The target is an mRNA interferase, or possibly one domain of it: MPEYKRGDVWLANLNPVTGSEQGRTRPVIIIQNEIANEYSPVVIIAAMTTTVGSQKYPTEVHVSAPEGGLRRDSVILLNQIRTIDKKRLIERWGRLSPKTMKKLDEALKISLGLVPL

The starting binder is a nanobody, numbered sequentially along its chain: QVQLVESGGGLVQAGGSLRLSCAASRSIFRRADIGWYRQAPGKQRELVADISTRGSTVYADSVKGRFTIARDNAKNTAYLQMNSLKPEDTAVYYCNALKYGPSIEPLWGQGTQVTVSS

Backbone model:
Amino acid sequence: MPEYKRGDVWLANLNPVTGSEQGRTRPVIIIQNEIANEYSPVVIIAAMTTTVGSQKYPTEVHVSAPEGGLRRDSVILLNQIRTIDKKRLIERWGRLSPKTMKKLDEALKISLGLVPL
Amino acid sequence: QVQLVESGGGLVQAGGSLRLSCAASRSIFRRADIGWYRQAPGKQRELVADISTRGSTVYADSVKGRFTIARDNAKNTAYLQMNSLKPEDTAVYYCNALKYGPSIEPLWGQGTQVTVSS
């Protein structure tokens, strides 16, 4: 049985889509609490991108390869969170460090309006 | 059937060197980043090194300065030079091709055993 833990980096299939649309398979970060990770059929994730803009936003967390099993320097987008079925998770690449997860937690609080900018 | 073939593993004493090879078909190799992963018994598979199609390299902290990844596009082969080997480097080493496209698709080799004795 796969283990799903907060801070795990997974390759996820964000497909299927309706009709002729093609989805995308990309890395995501599990941000869901561990009770839900164990018992829920779904998981809450944050999207990642290798496209780095010129501006640094408080809802973004930069991660250097090879942390988390990433092969390219990446940005976690805490303003782009989704709930997805666990069936969409293809393979685990690794886990983010506790230091990175602390930065992620702060960015998530900002994104959700739980703390001021 | 097997699209990636690893070779070069074996038994070596601590401080020694090995060179792993990963051969692929031309169609796979030309469009893929090539990575090496390792998995010790009872542990999760971990990324060791990666080389992009453009030649950019990434290394795990535990192997920096000791391991060097290279690719030979003419021979459709990637190499992992492993120097100053330690017992903790003992693992099955897997080659992985990460093919780019609308969706990311990993392809795994069968693995080659590396054993470092003290």

Every structure and every effect on binding described here comes from computer prediction, and none is measured.

In which direction do P102S and I104T, both in the binder's CDR3, push predicted binding? Upward, and this mutant becomes the working design. Pro102 only grazes the target, whereas Ser102 forms a backbone-to-backbone hydrogen bond with the target's Thr25. Ile104 had such a bond and also lay against the target's Leu11; Thr104 gives up both. Nearby, the binder's Tyr100, Gly101 and Ser103 pick up the target's Pro27, Arg24 and Asn15, respectively, though a few contacts fade elsewhere. Unlike proline, serine has a backbone NH to donate, which may help the loop settle, but the two substitutions share the credit.

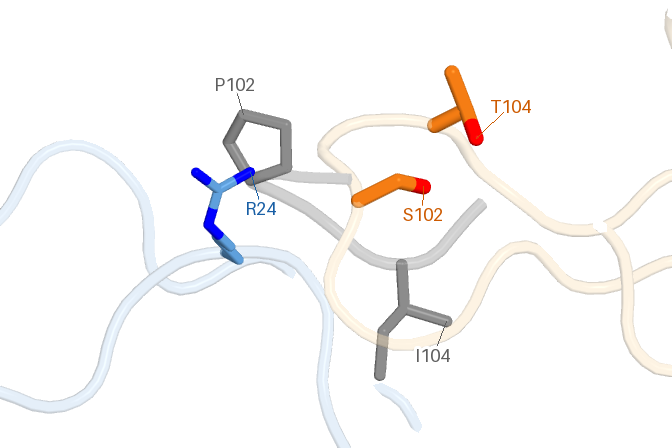
I104T and P102S near the target's Arg24, with the old binder laid onto the new pose, old side chains in gray, new ones in orange and target residues in blue. Only one of the repeated predictions is pictured each time, with dashes for its possible hydrogen bonds; the text goes by what most predictions agree on, which may be fewer bonds.

Should I expect Y100Q and P106H to boost binding? No, expect a steep decline. In the working design's CDR3, Tyr100 rests against the target's Pro27, Thr50 and Arg72, and Pro106 against its Leu11. The mutant cannot be placed reliably on the target. Both replacements are more polar, so they may suit these largely nonpolar contacts poorly.

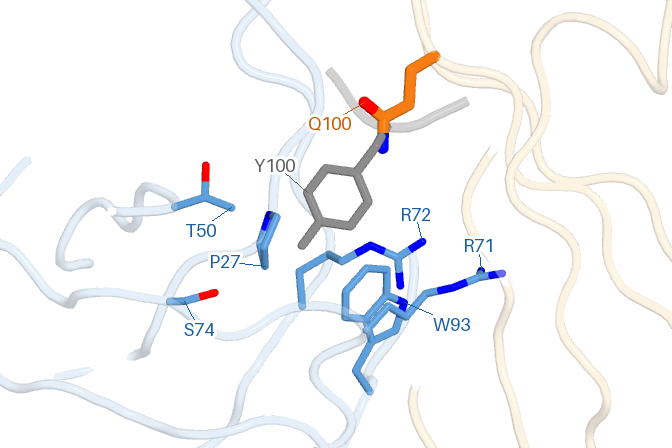
Y100Q beside the target's Pro27, Thr50, Arg72 and Trp93.

Does the mutant with D50G, V58M, T104L and P106L gain or lose predicted affinity? It loses a great deal, and its binding position becomes uncertain. In CDR2, Asp50 normally forms a salt bridge with the target's Arg71, while Val58 sits against the target's Ala65 and Pro66. Glycine removes that charge pairing, a plausible cost, but the two new CDR3 leucines and the longer methionine could also contribute.

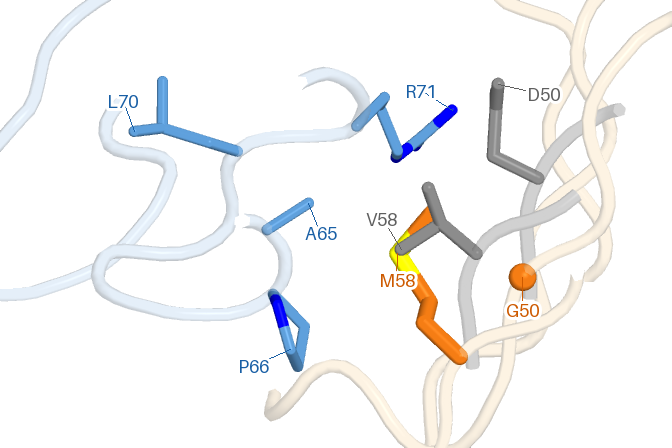
V58M and D50G near the target's Ala65, Pro66 and Arg71.

Is T53P with G101P a predicted gain, a loss or neutral? A loss. Position 53 in CDR2 just brushes the target's Arg72 either way. In CDR3, Gly101's backbone hydrogen bond to the target's Arg24 disappears with proline, as does the bond from the binder's Ser103 to the target's Asn15. A rigid ring may keep the loop from the shape these bonds need.

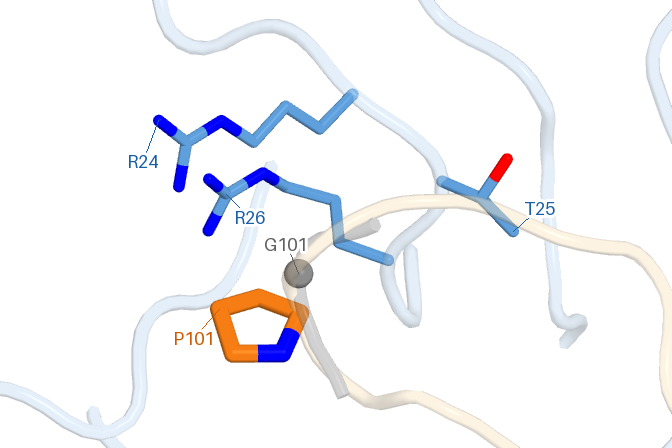
G101P beside the target's Arg24, Thr25 and Arg26.

Which way do D50W, S52G, V58G and T104R move modelled binding? Nowhere much; it stays put, and so does the working design. Trp50 still lies along the target's Arg71 but cannot form a salt bridge, and the binder's Asp33 now supplies one instead. Neither glycine keeps a steady contact. Arg104 adds a backbone hydrogen bond to the target's Thr25, and the framework's Tyr37 engages the target's Glu91 while other framework contacts lapse. Gains and losses seem to cancel, so Asp50 and Val58 are replaceable in at least this combination.

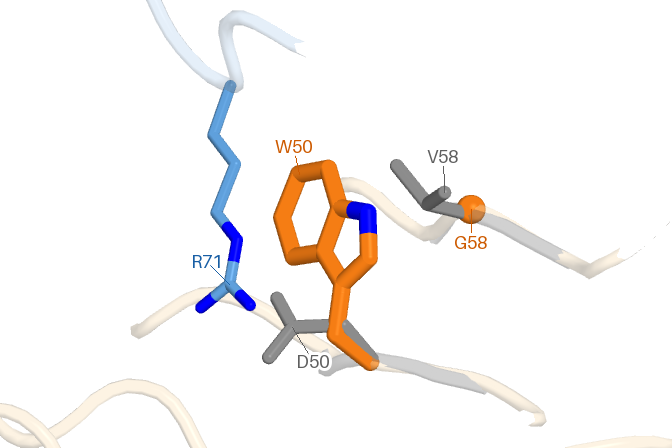
V58G and D50W with the target's Arg71, the old binder laid onto the new pose.

Are I34Q and D50E likely to boost binding? No, a large drop is predicted, with no dependable bound arrangement. Glutamate keeps Asp50's charge but is longer, so it may meet the target's Arg71 awkwardly. Ile34, in CDR1, hardly touches the target; this position usually faces a nanobody's core, where polar glutamine could be disruptive. Either could be responsible.

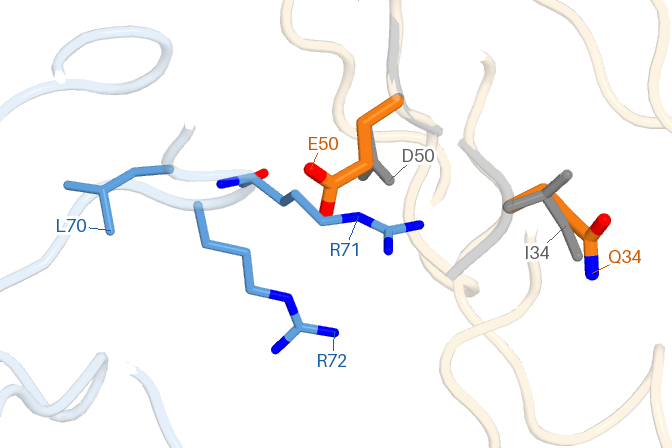
D50E and I34Q near the target's Arg71 and Arg72, with the mutant laid onto the earlier design's pose.

Does the S102P and P106R mutant gain or lose affinity relative to the working design? It is predicted to lose affinity. Arg106 keeps contact with the target's Leu11 and adds a salt bridge to its Glu91. But Pro102 forfeits serine's backbone bond to the target's Thr25, the binder's Tyr100 leaves the target's Pro27 and Thr50, and the bond from Ser103 to the target's Asn15 breaks. The loop's overall fit appears to outweigh one new charge pair.

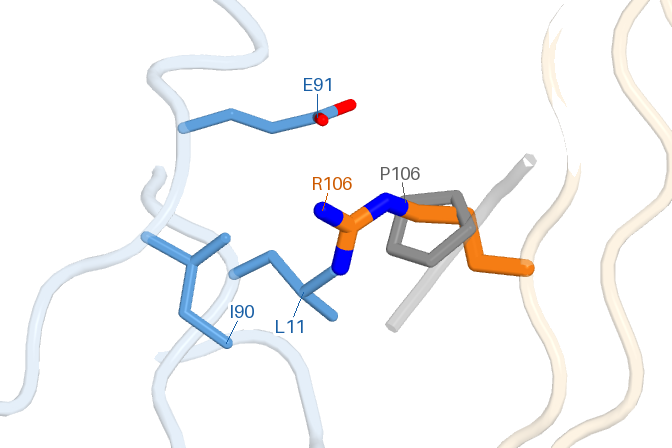
P106R beside the target's Leu11, Ile90 and Glu91.

How would you label V58L, L98V, Y100V and G101R together: gain, loss or neutral? A large predicted loss, leaving the complex poorly defined. Leu98 in CDR3 normally nestles against the target's Arg71 and Trp93, and valine shortens both it and Tyr100. Arg101 brings positive charge toward the target's Arg24 and Arg26, while Leu58 enlarges a CDR2 contact. Lost reach and charge repulsion are both plausible, but cannot be separated here.

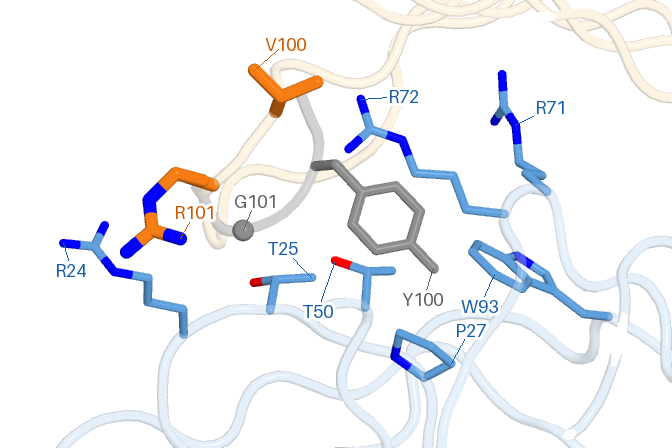
Y100V and G101R near the target's Arg24, Pro27, Thr50 and Trp93, with the mutant laid onto the earlier design's pose.

In which direction do G101L and P106L push predicted binding? Downward. Leu106 touches the target's Glu91 as well as its Leu11, but Leu101 loses glycine's backbone bond to the target's Arg24. The neighboring Tyr100 also comes away from the target's Pro27, Thr50 and Arg72. A greasy side chain at 101 may be a poor match for these polar surroundings.

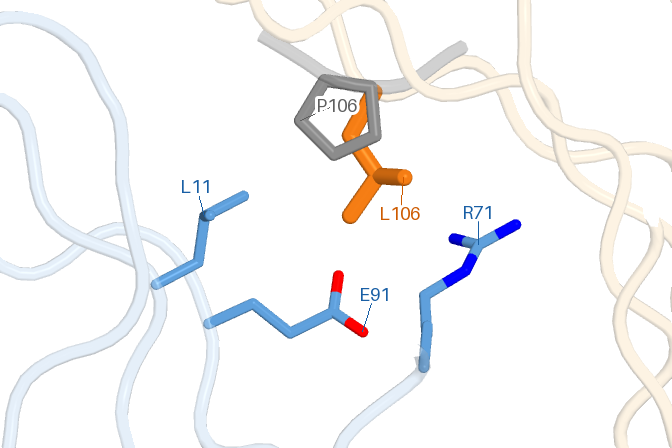
P106L beside the target's Leu11, Arg71 and Glu91.

Should I expect D33S, V58T, Y59F and S103A to boost binding? No, expect a sharp decline, with no clear placement on the target. Serine cannot keep the salt bridge between Asp33 in CDR1 and the target's Arg72, and alanine lacks the hydroxyl that Ser103 offers the target's Asn15. Thr58 makes a nonpolar contact more polar, while Tyr59 has little contact to lose. The two missing polar links are reasonable suspects, though neither is tested alone.

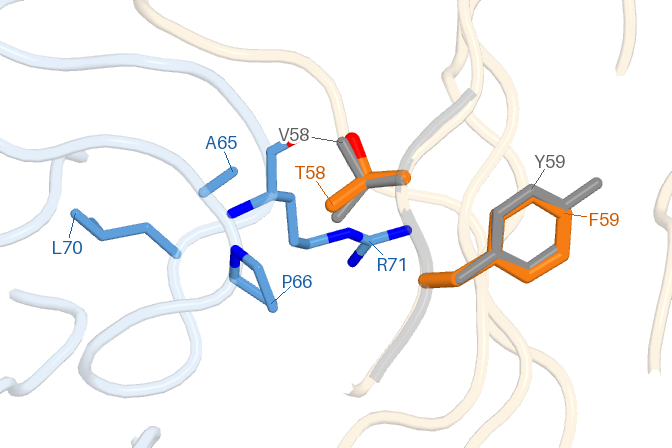
V58T and Y59F near the target's Ala65 and Pro66, with the mutant laid onto the earlier design's pose.

Does the L98F and Y100W mutant gain or lose predicted affinity? Neither; affinity is roughly conserved, and the working design stands. Both larger rings retain the old contacts, with Phe98 also reaching the target's Leu11 and Trp100 its Trp93. This patch apparently has room for more bulk, but touching more of it brings no clear benefit.

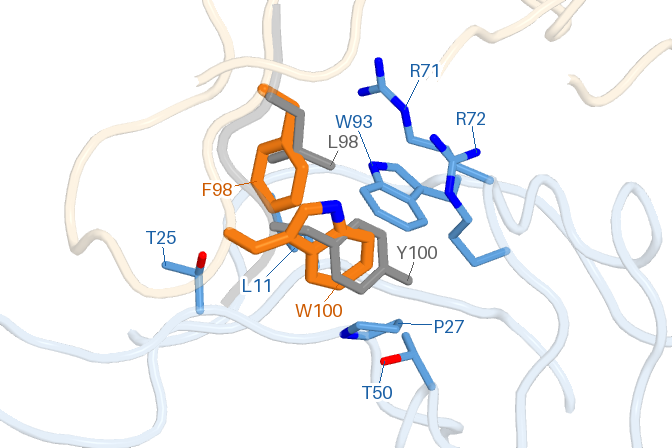
Y100W and L98F among the target's Leu11, Pro27, Arg71, Arg72 and Trp93.

Is D50Q with E105M a gain, a loss or neutral in the prediction? A heavy loss, and the mutant finds no convincing position. Gln50 can hydrogen-bond but lacks the charge for Asp50's salt bridge to the target's Arg71. Methionine replaces Glu105, which leans on the target's Ile90 from CDR3. Losing the salt bridge may matter, although the earlier Trp50 mutant manages without it when another acid takes over.

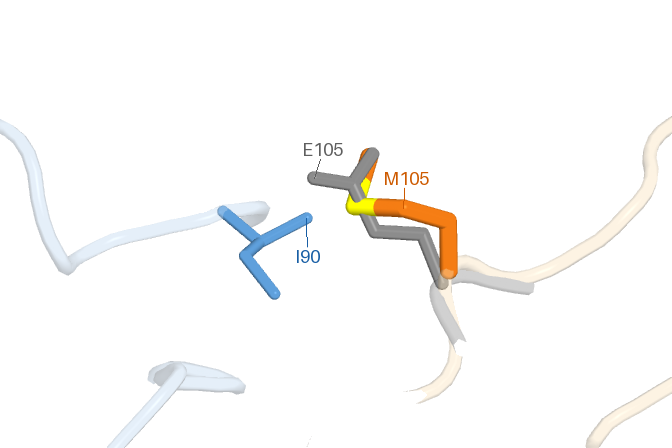
E105M beside the target's Ile90, with the mutant laid onto the earlier design's pose.

Which way do G101E and S103N move modelled binding? Upward, and both are carried into the working design. Where Gly101 offered only a backbone bond to the target's Arg24, Glu101 lies along the target's Arg26 and forms a salt bridge with it. It also hydrogen-bonds to the target's Thr49 and Thr50 and pairs backbones with its Thr25. Asn103 preserves serine's bond to the target's Asn15. A carboxylate suits a site lined with arginine and hydroxyl groups, so Glu101 is the likelier contributor, though it is not isolated.

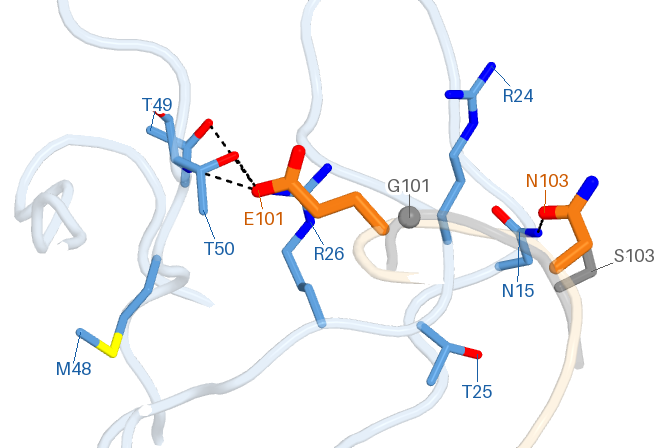
G101E and S103N with the target's Asn15, Thr25, Arg26, Thr49 and Thr50.

Are D33E and N103F likely to boost binding? No, a large decline is predicted. Glu33 maintains the salt bridge to the target's Arg72, but Phe103 trades the hydrogen bond with the target's Asn15 for contact with its Arg24. The binder's Glu101 also loses its bonds to the target's Thr50, and Tyr100 slips off the target's Pro27. A small polar residue at 103 may help hold the neighboring loop in place.

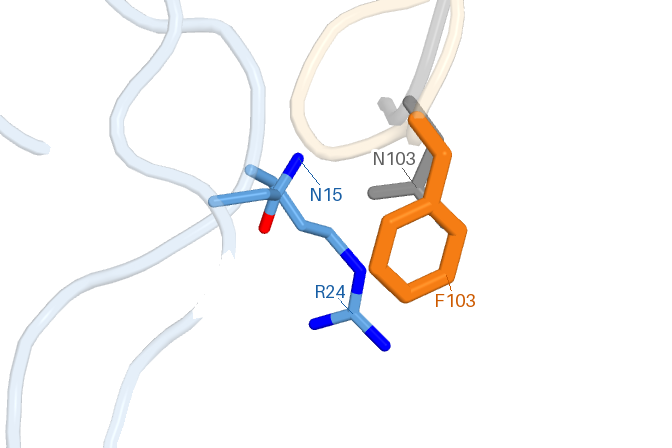
N103F beside the target's Asn15 and Arg24.

Does the Y59W and S102T mutant gain or lose affinity? It is predicted to lose some. Trp59, like tyrosine, only skims the target's Pro66, and Thr102 keeps the backbone bond to the target's Thr25. The contacts do not explain this result.

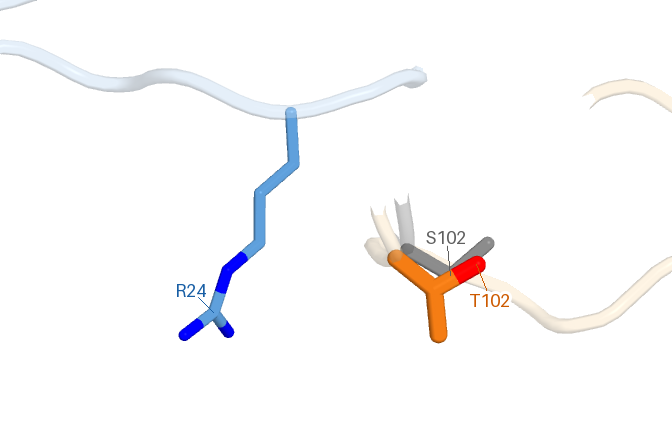
S102T near the target's Arg24.

How would you label G35D with Y100F: gain, loss or neutral? A large predicted loss, with no trustworthy pose. Tyr100 by now rests against the target's Pro27, Thr50, Arg72 and Trp93, and phenylalanine removes only its hydroxyl. Gly35 in CDR1 scarcely meets the target's Arg71. Aspartate there might seem a natural partner for arginine, but could crowd a position that previously had no side chain. The cause remains unresolved.

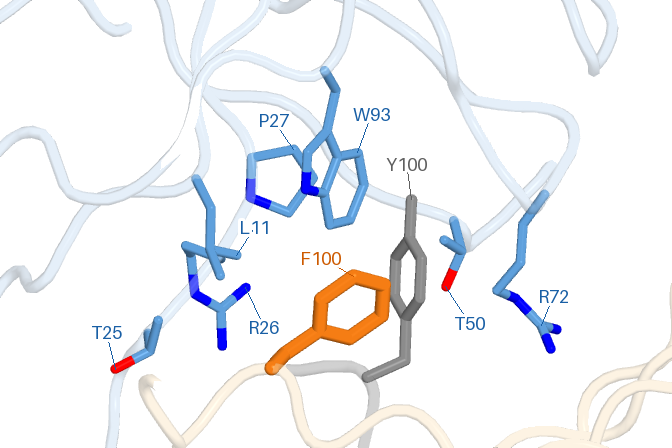
Y100F among the target's Pro27, Thr50, Arg72 and Trp93.

In which direction do S52H, V58R, L98I and E101L push predicted binding? Far downward, and the binder's placement becomes unreliable. Leucine cannot reproduce Glu101's salt bridge to the target's Arg26 or its side-chain hydrogen bonds to the target's threonines. Meanwhile, Arg58 puts charge by the target's nonpolar Ala65 and Pro66, His52 adds bulk near its Arg72, and Ile98 reshapes the contact with its Arg71 and Trp93. Several costs may be adding up.

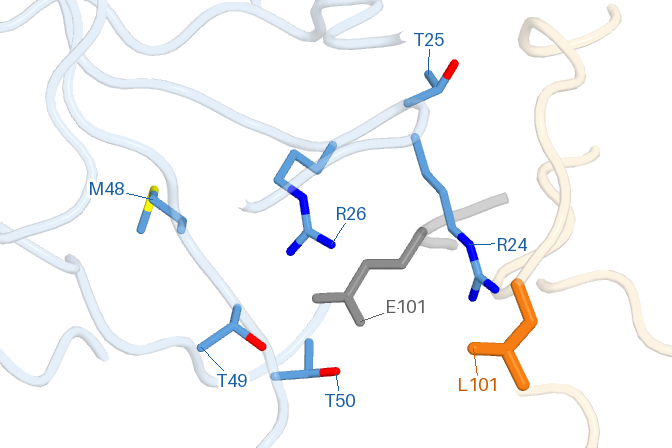
E101L near the target's Arg26, Thr49 and Thr50, with the mutant laid onto the earlier design's pose.

Should I expect L98V and E101I to boost binding? No, expect a severe decline, again without a well-defined complex. Isoleucine strips the charge and side-chain hydrogen bonding from position 101, and valine may fall short of the target's Arg71 and Trp93. Every mutant with valine or isoleucine at 98 fares badly, but each also changes 101, so the effects stay entangled.

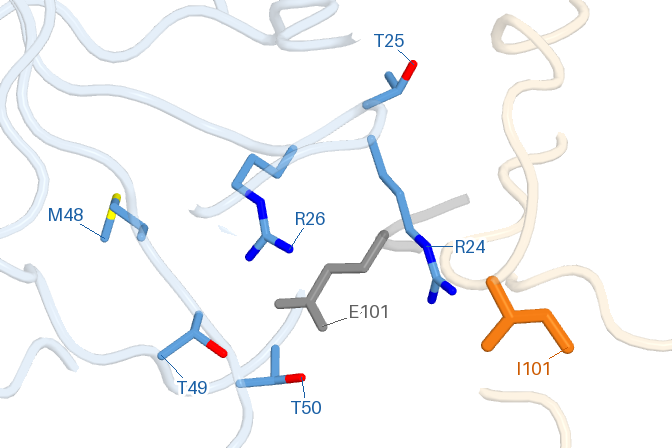
E101I near the target's Arg26, Thr49 and Thr50, with the mutant laid onto the earlier design's pose.

Does the mutant with F29I, I34V, Y100L and E105G gain or lose predicted affinity? It gains, and becomes the working design. The CDR1 positions 29 and 34 have little or no target contact before or after. Leu100 only lightly touches the patch that tyrosine covered, and Gly105 gives up the target's Ile90. Yet the binder's Pro106 now takes up Ile90, Leu98 reaches the target's Leu11, and Ser52 settles against its Arg72. Smaller side chains may let their neighbors seat better, though no single substitution can be credited.

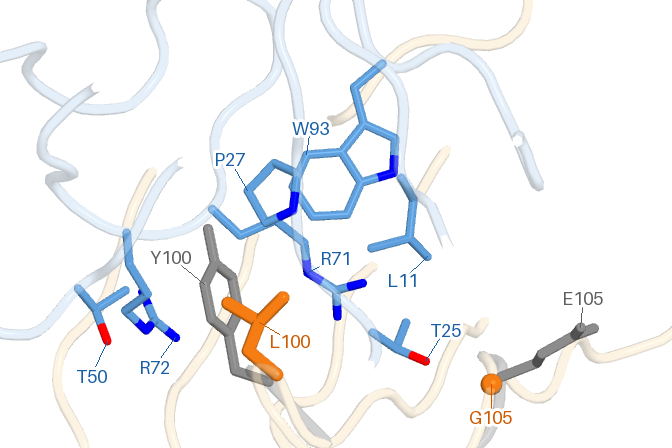
Y100L and E105G near the target's Leu11, Thr25, Pro27, Thr50 and Trp93.

That mutant is the best design overall. It carries F29I, I34V, Y100L, G101E, P102S, S103N, I104T and E105G, and is predicted to bind far better than the starting nanobody, with a confidently modelled interface.

Its sequence is: QVQLVESGGGLVQAGGSLRLSCAASRSIIRRADVGWYRQAPGKQRELVADISTRGSTVYADSVKGRFTIARDNAKNTAYLQMNSLKPEDTAVYYCNALKLESNTGPLWGQGTQVTVSS

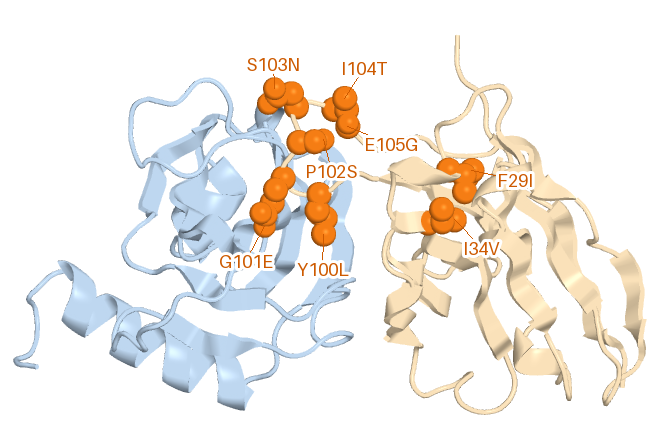
The whole final complex, with the target in pale blue, the binder in pale orange and side chains that differ from the start as orange spheres.

The predictions favor a binder that answers this target's arginines with acids: Asp33 and Asp50 for the target's Arg71 and Arg72, and Glu101 for its Arg26, with Thr49 and Thr50 alongside. They also favor a CDR3 whose backbone can hydrogen-bond to the target's Arg24 and Thr25, with serine at 102 and serine or asparagine at 103 to meet the target's Asn15.

The favored nonpolar contacts are leucine or phenylalanine at 98 against the target's Leu11, Arg71 and Trp93, Pro106 against its Leu11 and Ile90, and Val58 against its Ala65 and Pro66. Position 100 accepts tyrosine, tryptophan or leucine in suitable company, so a ring is not essential there. The framework's Leu47, Gln44 and Trp108 add support at the target's Arg71, Arg92 and Glu91, respectively.

The predictions argue against proline at 101 or 102, a greasy or positive side chain at 101, valine or isoleucine at 98, a nonpolar residue at 103, and removing an acid without another to take its place. Because every mutant combines substitutions, these are tendencies, and added contacts seem to help only when the rest of the loop stays seated.